# Substitutions in a minibinder against a Ruminococcus SMI1/KNR4 family protein

The target is an SMI1/KNR4 family protein from an unclassified Ruminococcus, possibly a single domain of it: MNIAEKYMTDMELNEPSNPLEINKTEDKLKIKFPEQYKKFLLSHNGAEGSIGENSYLVIWSIEDIISLNEEYGVFEFTPEILYFGSDGGDMAYAFDRRNSAVKIVEIPFESISVNDAVTLSDDFDDFIKLIYNR

The starting design is a 75-residue minibinder: MRDRREFERYYERLLRRFERSNDDLIAHRLRVVRVQYNRGPNPDPFLRRMYESLSRRDDESARPLAEFIEWLLED

This is the structural model for those sequences.
């Protein structure tokens, strides 16, 4: 049973992504997405809804990643990270590329400093489990 | 929701004003407001929290942004 079937049963899950679009996006952004995140996108190109008892989760479609990060000012102010989703409110969820191994952090959308980022997990599946159990 | 053309005119006027003032934080907050309003799943709570934060600071430079948020919430 994959993480979506176990932890994301109350969420609206999109149709699978195009693998070429994932690769194109990695090339444009010069990032290596976590393998678990790419696996998720190949099954569901984004998702939105309630997760666990207390949380809301938005995972953006791969086609929206570049434009949303540009619109939120990530490339200008916090280029060390890349947003991929949110809690549907004040907090972005992001990949932190300051280290060789990409980690997942949360940071307020209002922030213009990478120092406001808080590390949540080392990989995507643990990120989902963490949000589910909050 | 506000009329799209009216929204964009007001937004662009404020953006130009804040960019000229060299206040990166207020210009950034304005851009976040736009994205949340246009593409966020539930913009009203976010907008209200930001409005309250701006009002508490008693900061004249933030007043135009607070007025814009208030205008968005009237709809």

The target site mixes acidic residues, including Asp64, Glu71, Glu76, Asp90 and Glu110, with the hydrophobic surfaces of Leu68, Tyr72, Phe77, Phe109 and Ile112. The binder meets it mainly through its second and third helices. All structures and binding outcomes here come from computation, not from measurement. The starting design serves as the current lead at the outset.

## 1. F46V

Phe46, in the binder's third helix, rests against the target's Asp90. Can valine do the same job?

Result: The mutant is expected to be a weaker binder. Val46 still reaches Asp90, but the binder loses packing of Met50 on the target's Glu110 and Arg39 on its Glu71. The larger ring may help seat the helices.

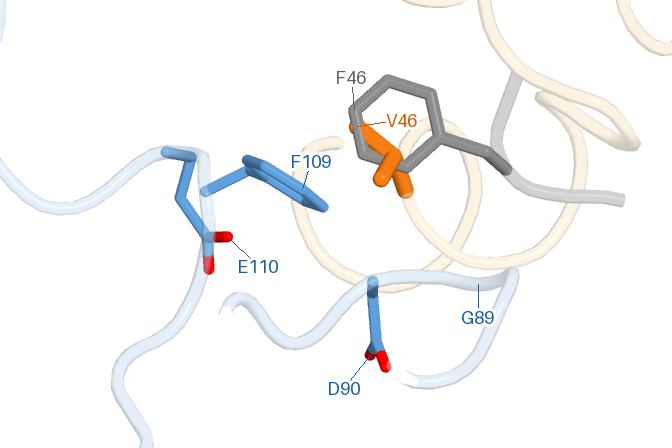
F46V near the target's Asp90 and Phe109, with the old side chain gray, the new one orange and target residues blue. In every panel, a dashed line is a polar contact in that particular model; the description keeps to bonds found in a majority of the models.

## 2. Q36E

Gln36, in the binder's second helix, hydrogen-bonds to the backbone of the target's Gly89. What if its amide becomes a carboxylate?

Result: Q36E is predicted to destabilize the complex severely, and no reliable binding arrangement emerges. Glutamate cannot donate a hydrogen bond, and its charge probably clashes with this acidic site.

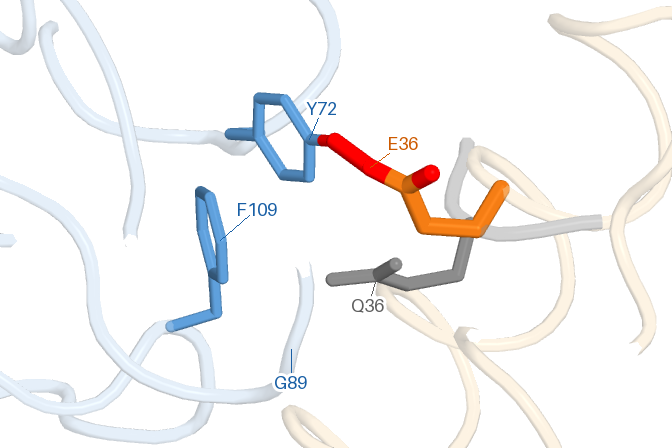
Q36E with the target's Tyr72, Gly89 and Phe109.

## 3. R49Y

The binder's Arg49, in helix 3, forms a salt bridge with the target's Asp90. How does tyrosine compare?

Result: A weaker binder is expected. Tyr49 lies against Asp90, but a neutral ring apparently cannot make up for the lost charge pairing.

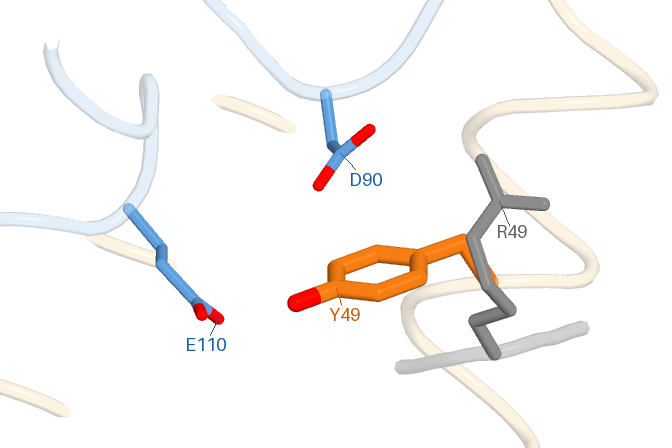
R49Y beside the target's Asp90 and Glu110.

## 4. P41K

Pro41, in a binder loop, only grazes the target's Glu48, Val58 and Gly88. What does lysine do here?

Result: The mutant is expected to bind about as well as the current lead, which stays. Lys41 merely brushes Glu48, so its charge seems to find no firm partner. The binder's Arg39 gains a hydrogen bond to the target's Ser67 but loses its Asp64 salt bridge and Glu71 packing.

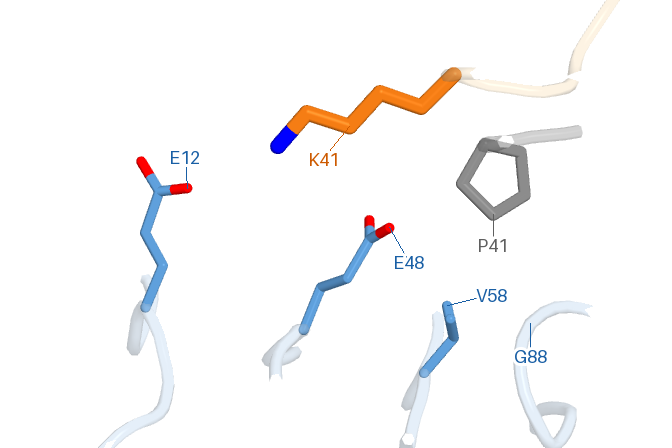
P41K near the target's Glu48, Val58 and Gly88.

## 5. D24G

Asp24, early in the binder's second helix, leans on the target's Phe77. What happens without its side chain?

Result: This substitution is predicted to destabilize the complex greatly. Gly24 hardly reaches Phe77, and the binder's Arg39 stops packing on the target's Glu71. Glycine's flexibility may also loosen the start of the helix.

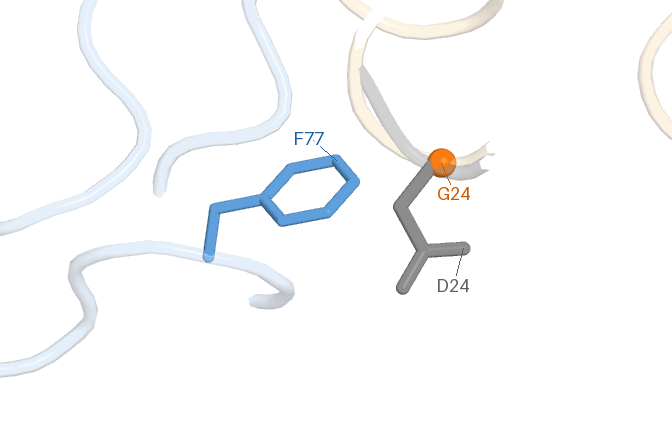
D24G next to the target's Phe77.

## 6. R31F

Arg31, in the binder's second helix, pairs with the target's Glu76. How does phenylalanine fare instead?

Result: The mutant is expected to be a weaker binder. Phe31 settles against the target's Phe77, and the binder's His28 gains a hydrogen bond to the target's Tyr72 backbone. The Glu76 salt bridge disappears, however, as does Arg39's with the target's Asp64, suggesting that charge matters more here than aromatic packing.

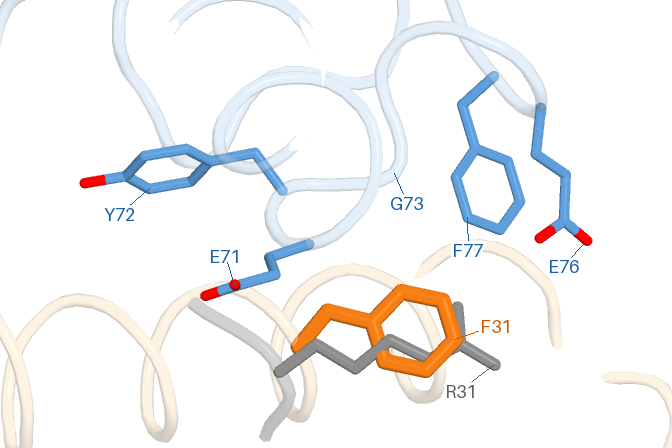
R31F among the target's Tyr72, Glu76 and Phe77.

## 7. R31E and R39Y

The binder's Arg31 pairs with the target's Glu76, while Arg39, farther along helix 2, forms salt bridges with Asp64 and Glu71 and lies against Leu68. What follows from glutamate at 31 and tyrosine at 39?

Result: A far weaker binder is expected, with no dependable placement on the target. Losing both positive charges while putting an acid near Glu76 is a plausible cause, though the two effects cannot be separated.

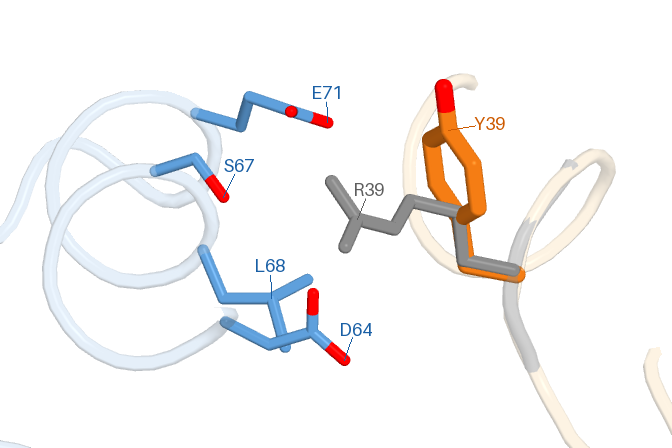
R39Y by the target's Asp64, Leu68 and Glu71, with the mutant overlaid on the earlier design's pose.

## 8. R29I and R49A

The binder's Arg29, in helix 2, skims the target's Glu110, and Arg49 pairs with Asp90. How do isoleucine and alanine perform in their places?

Result: Together they are predicted to destabilize the complex. Ile29 packs on Glu110, but Ala49 makes no lasting contact, and the binder's Arg39 loses its packing on the target's Glu71. The missing Asp90 salt bridge may contribute, as with R49Y.

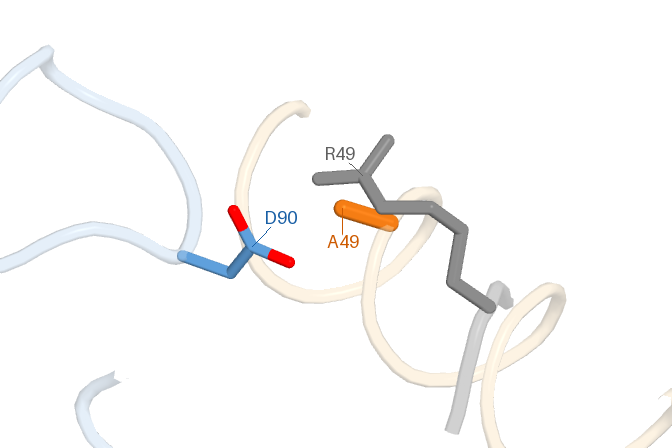
R49A opposite the target's Asp90.

## 9. Q36H and F46V

The binder's Gln36 bonds to the target's Gly89 backbone, and Phe46 rests on Asp90. What if histidine at 36 accompanies valine at 46?

Result: The pair is expected to give a weaker binder. His36 keeps the Gly89 bond, hydrogen-bonds to the target's Tyr72 and packs against Tyr72 and Phe109, while Val46 shifts to Gly89. The binder's Arg29 gains contact with the target's Glu110, and Asp24 leaves its Phe77. F46V alone is also unfavorable, so histidine need not be at fault.

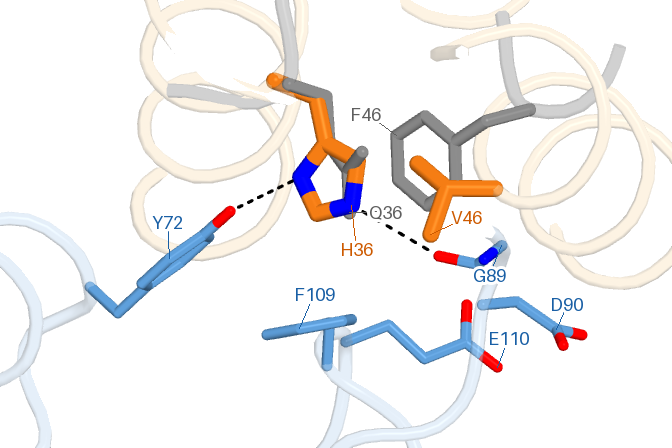
Q36H and F46V with the target's Tyr72, Gly89, Asp90 and Phe109.

## 10. R39L

The binder's Arg39 combines salt bridges to the target's Asp64 and Glu71 with packing on Leu68 and Glu71. Is leucine a match for it?

Result: R39L is predicted to destabilize the complex. Leu39 retains the Leu68 contact but offers the acids no charge, so it seems to replace only arginine's hydrocarbon stem.

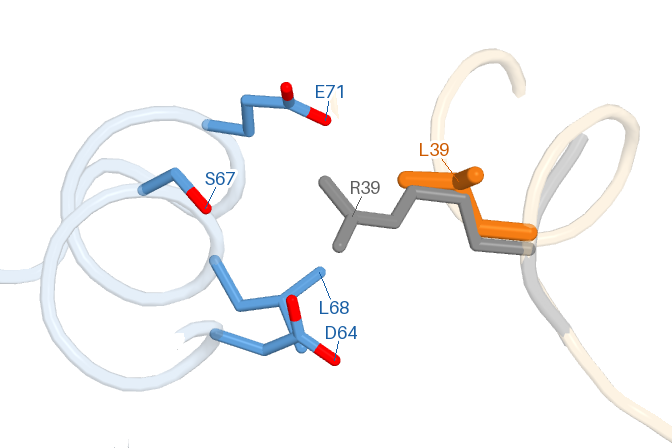
R39L among the target's Asp64, Leu68 and Glu71.

## 11. L25K and R49A

Leu25, in the binder's second helix, sits against the target's Ile112, and Arg49 pairs with Asp90. What comes of lysine at 25 with alanine at 49?

Result: The mutant is expected to be a much weaker binder, and its position on the target is uncertain. A charge beside hydrophobic Ile112 may compound the loss of the salt bridge, but neither substitution is tested alone.

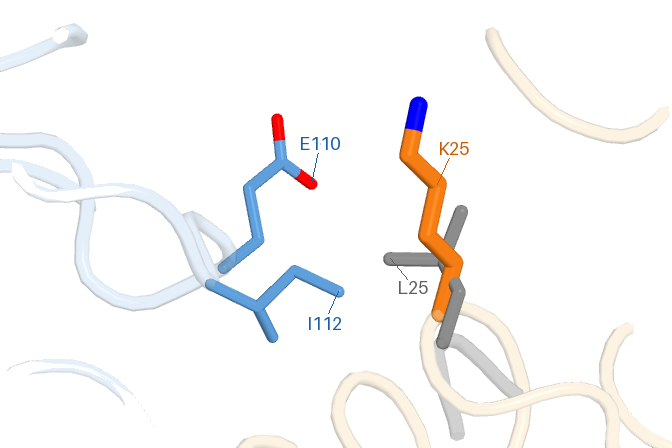
L25K near the target's Glu110 and Ile112.

## 12. R39G

The binder's Arg39 spans the target's Asp64, Leu68 and Glu71. How does the complex respond to glycine there?

Result: The substitution is predicted to destabilize the complex sharply. Gly39 makes no persistent target contact. It forfeits even the Leu68 packing that leucine keeps and may weaken the helix, which could explain the larger penalty.

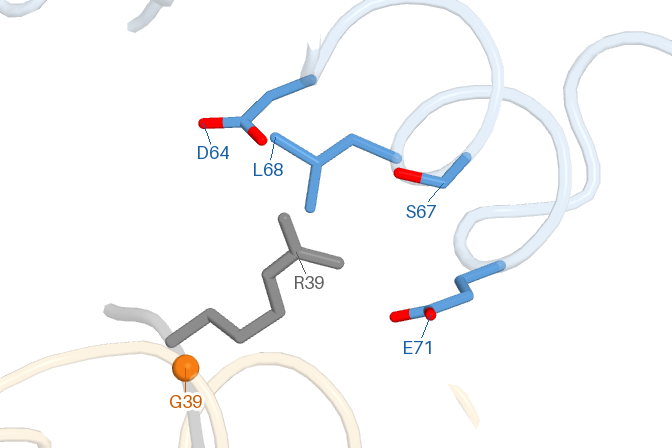
R39G facing the target's Asp64, Leu68 and Glu71.

## 13. N42R

Asn42, in the loop after the binder's second helix, scarcely meets the target's Gly88. What difference does arginine make?

Result: The mutant is expected to be a stronger binder and becomes the current lead. Arg42 packs against the target's Tyr56, and the binder's Arg39 adds a hydrogen bond to the target's Ser67. Reaching a new aromatic surface probably explains the gain.

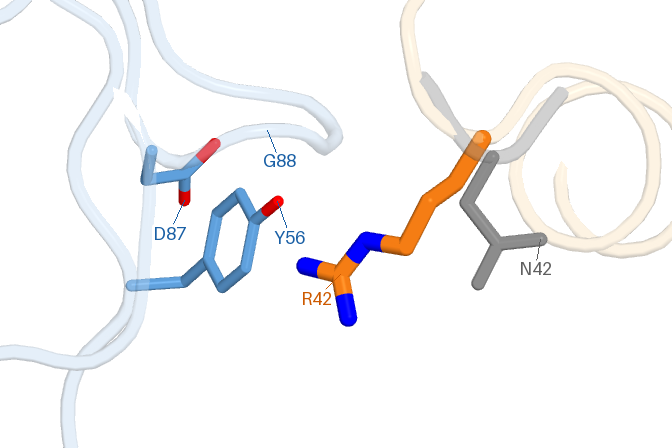
N42R with the target's Tyr56, Asp87 and Gly88.

## 14. H28L and M50K

His28, in the binder's second helix, packs on the target's Phe77, Glu110 and Ile112 and hydrogen-bonds to the Phe109 and Ser111 backbone. Met50, in helix 3, lies against Glu110. How do leucine at 28 and lysine at 50 compare?

Result: The pair is predicted to stabilize the complex and joins N42R in the current lead. Leu28 gives up the hydrogen bonds but keeps the packing and extends it to Ser111, while Lys50 forms salt bridges with the target's Asp90 and Glu110.

The binder's Arg29 and Val32 now also pack on Glu110, and Arg31 bonds to the target's Glu70 backbone, although Leu25 leaves Ile112 and Phe46 leaves Asp90. Both the hydrophobic fit and the charge pairing could help, and neither can be credited alone.

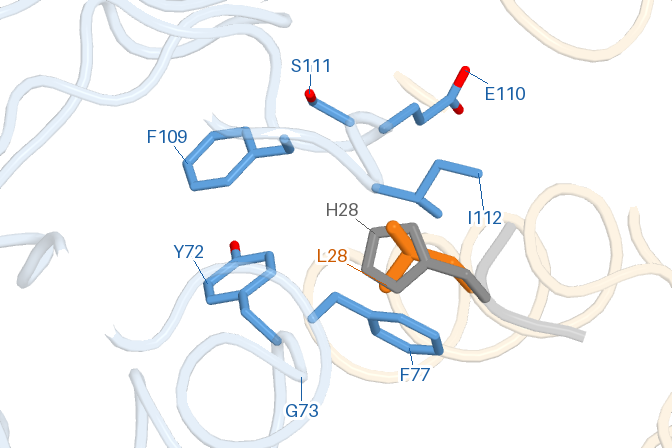
H28L among the target's Phe77, Glu110, Ser111 and Ile112.

## 15. R31Q and R39Y

The binder's Arg31 now engages the target's Glu70 backbone and Glu76, while Arg39 contacts Asp64, Ser67, Leu68 and Glu71. Can glutamine and tyrosine stand in for them?

Result: A far weaker binder is expected. Gln31 only brushes the target's Glu71 and Gly73, and Tyr39 finds no stable contact. The binder's Pro41 gains packing on the target's Tyr56, while Leu28 loses Ser111. Even with no acid introduced, removing both arginines appears costly.

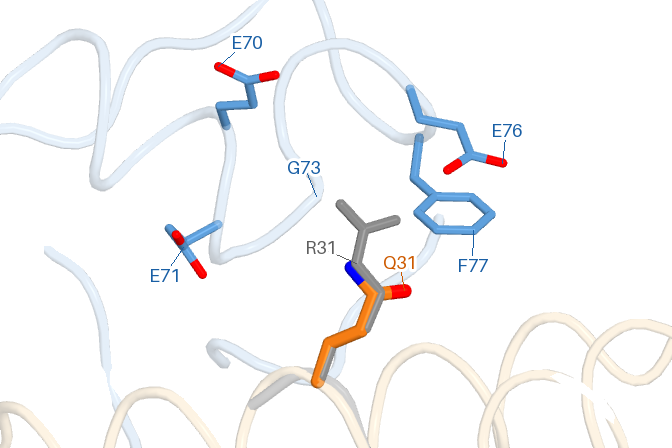
R31Q near the target's Glu70, Glu71, Gly73 and Glu76.

## 16. L28F

The binder's Leu28 nestles among the target's Phe77, Glu110, Ser111 and Ile112. What does phenylalanine change?

Result: L28F is predicted to destabilize the complex substantially. Phe28 keeps these contacts except Ser111. The binder's Asp24 comes off Phe77, while Pro41 meets the target's Glu48. A ring larger than either leucine or histidine may displace the helix, though the contact changes look modest for such a penalty.

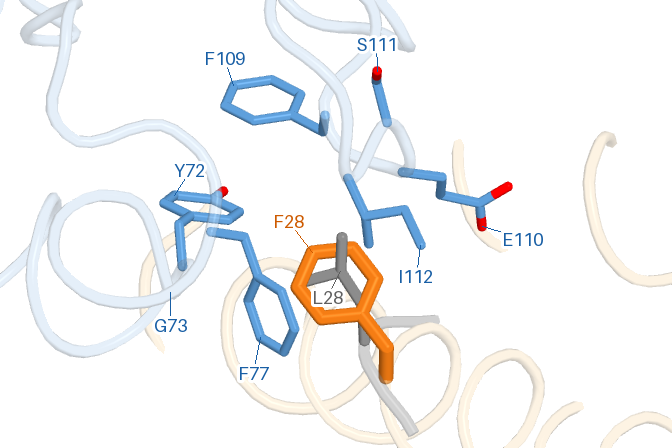
L28F beside the target's Phe77, Glu110, Ser111 and Ile112.

## 17. A27L and L28F

The binder's Ala27 has no regular target contact, whereas neighboring Leu28 packs between the target's Phe77 and Ile112. What if leucine at 27 accompanies phenylalanine at 28?

Result: This mutant is expected to be a much weaker binder, with no trustworthy bound structure. L28F alone could account for that, and Leu27 evidently does not rescue it.

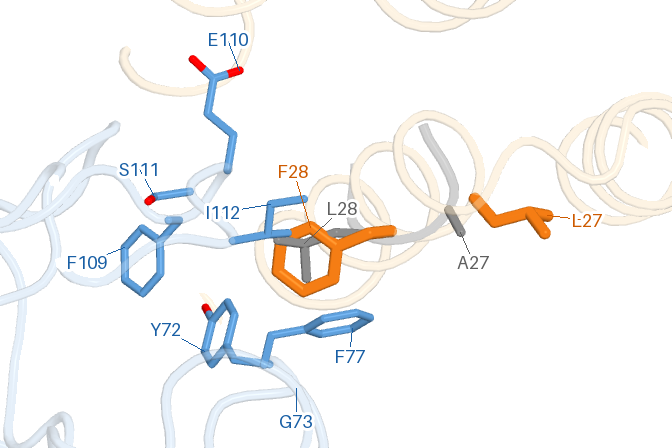
A27L and L28F with the target's Phe77, Glu110 and Ile112.

## 18. R42H

Arg42, in the binder's loop, lies on the target's Tyr56. How does histidine behave there?

Result: The substitution is predicted to leave the complex's stability essentially unchanged, so the current lead keeps arginine. His42 packs on the target's Tyr56 and Gly88, suggesting that contact with the ring matters more than a full positive charge.

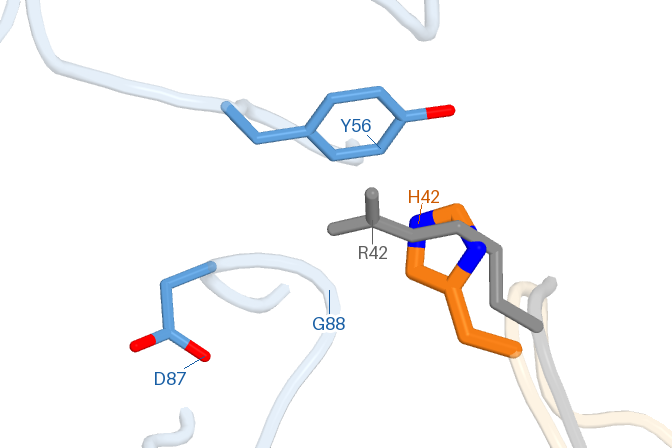
R42H with the target's Tyr56, Asp87 and Gly88.

## What does this target want from a binder?

The best design carries H28L, N42R and M50K and is expected to be a far stronger binder than the starting design, with a confidently modelled interface: MRDRREFERYYERLLRRFERSNDDLIALRLRVVRVQYNRGPRPDPFLRRKYESLSRRDDESARPLAEFIEWLLED

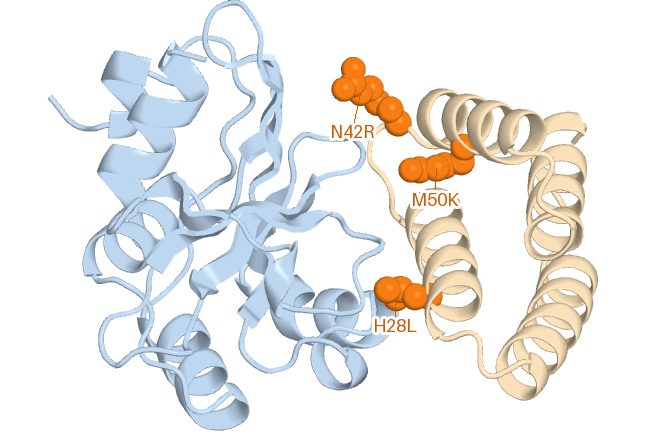
The final complex, with the target pale blue, the binder pale orange and the side chains that differ from the start as orange spheres.

The predictions favor positive side chains facing the target's acids. The binder's Arg31 pairs with Glu76, Arg39 with Asp64 and Glu71, Arg49 with Asp90, and Arg29 with Glu110. Lys50, favored together with Leu28, bridges Asp90 and Glu110.

They also favor moderately sized hydrophobic residues along helix 2, with the binder's Leu28 against the target's Phe77 and Ile112, and Val32 and Val35 against its Tyr72. Binder position 36 suits a neutral hydrogen-bond donor, with glutamine bonding to Tyr72 in the final model. Position 42 suits arginine or histidine on the target's Tyr56, and position 46 prefers phenylalanine to valine.

The changes to avoid in the binder, by these predictions, are glycine at 24 or 39, glutamate at 36, phenylalanine at 28, and trading the salt bridges at 31, 39 or 49 for packing alone.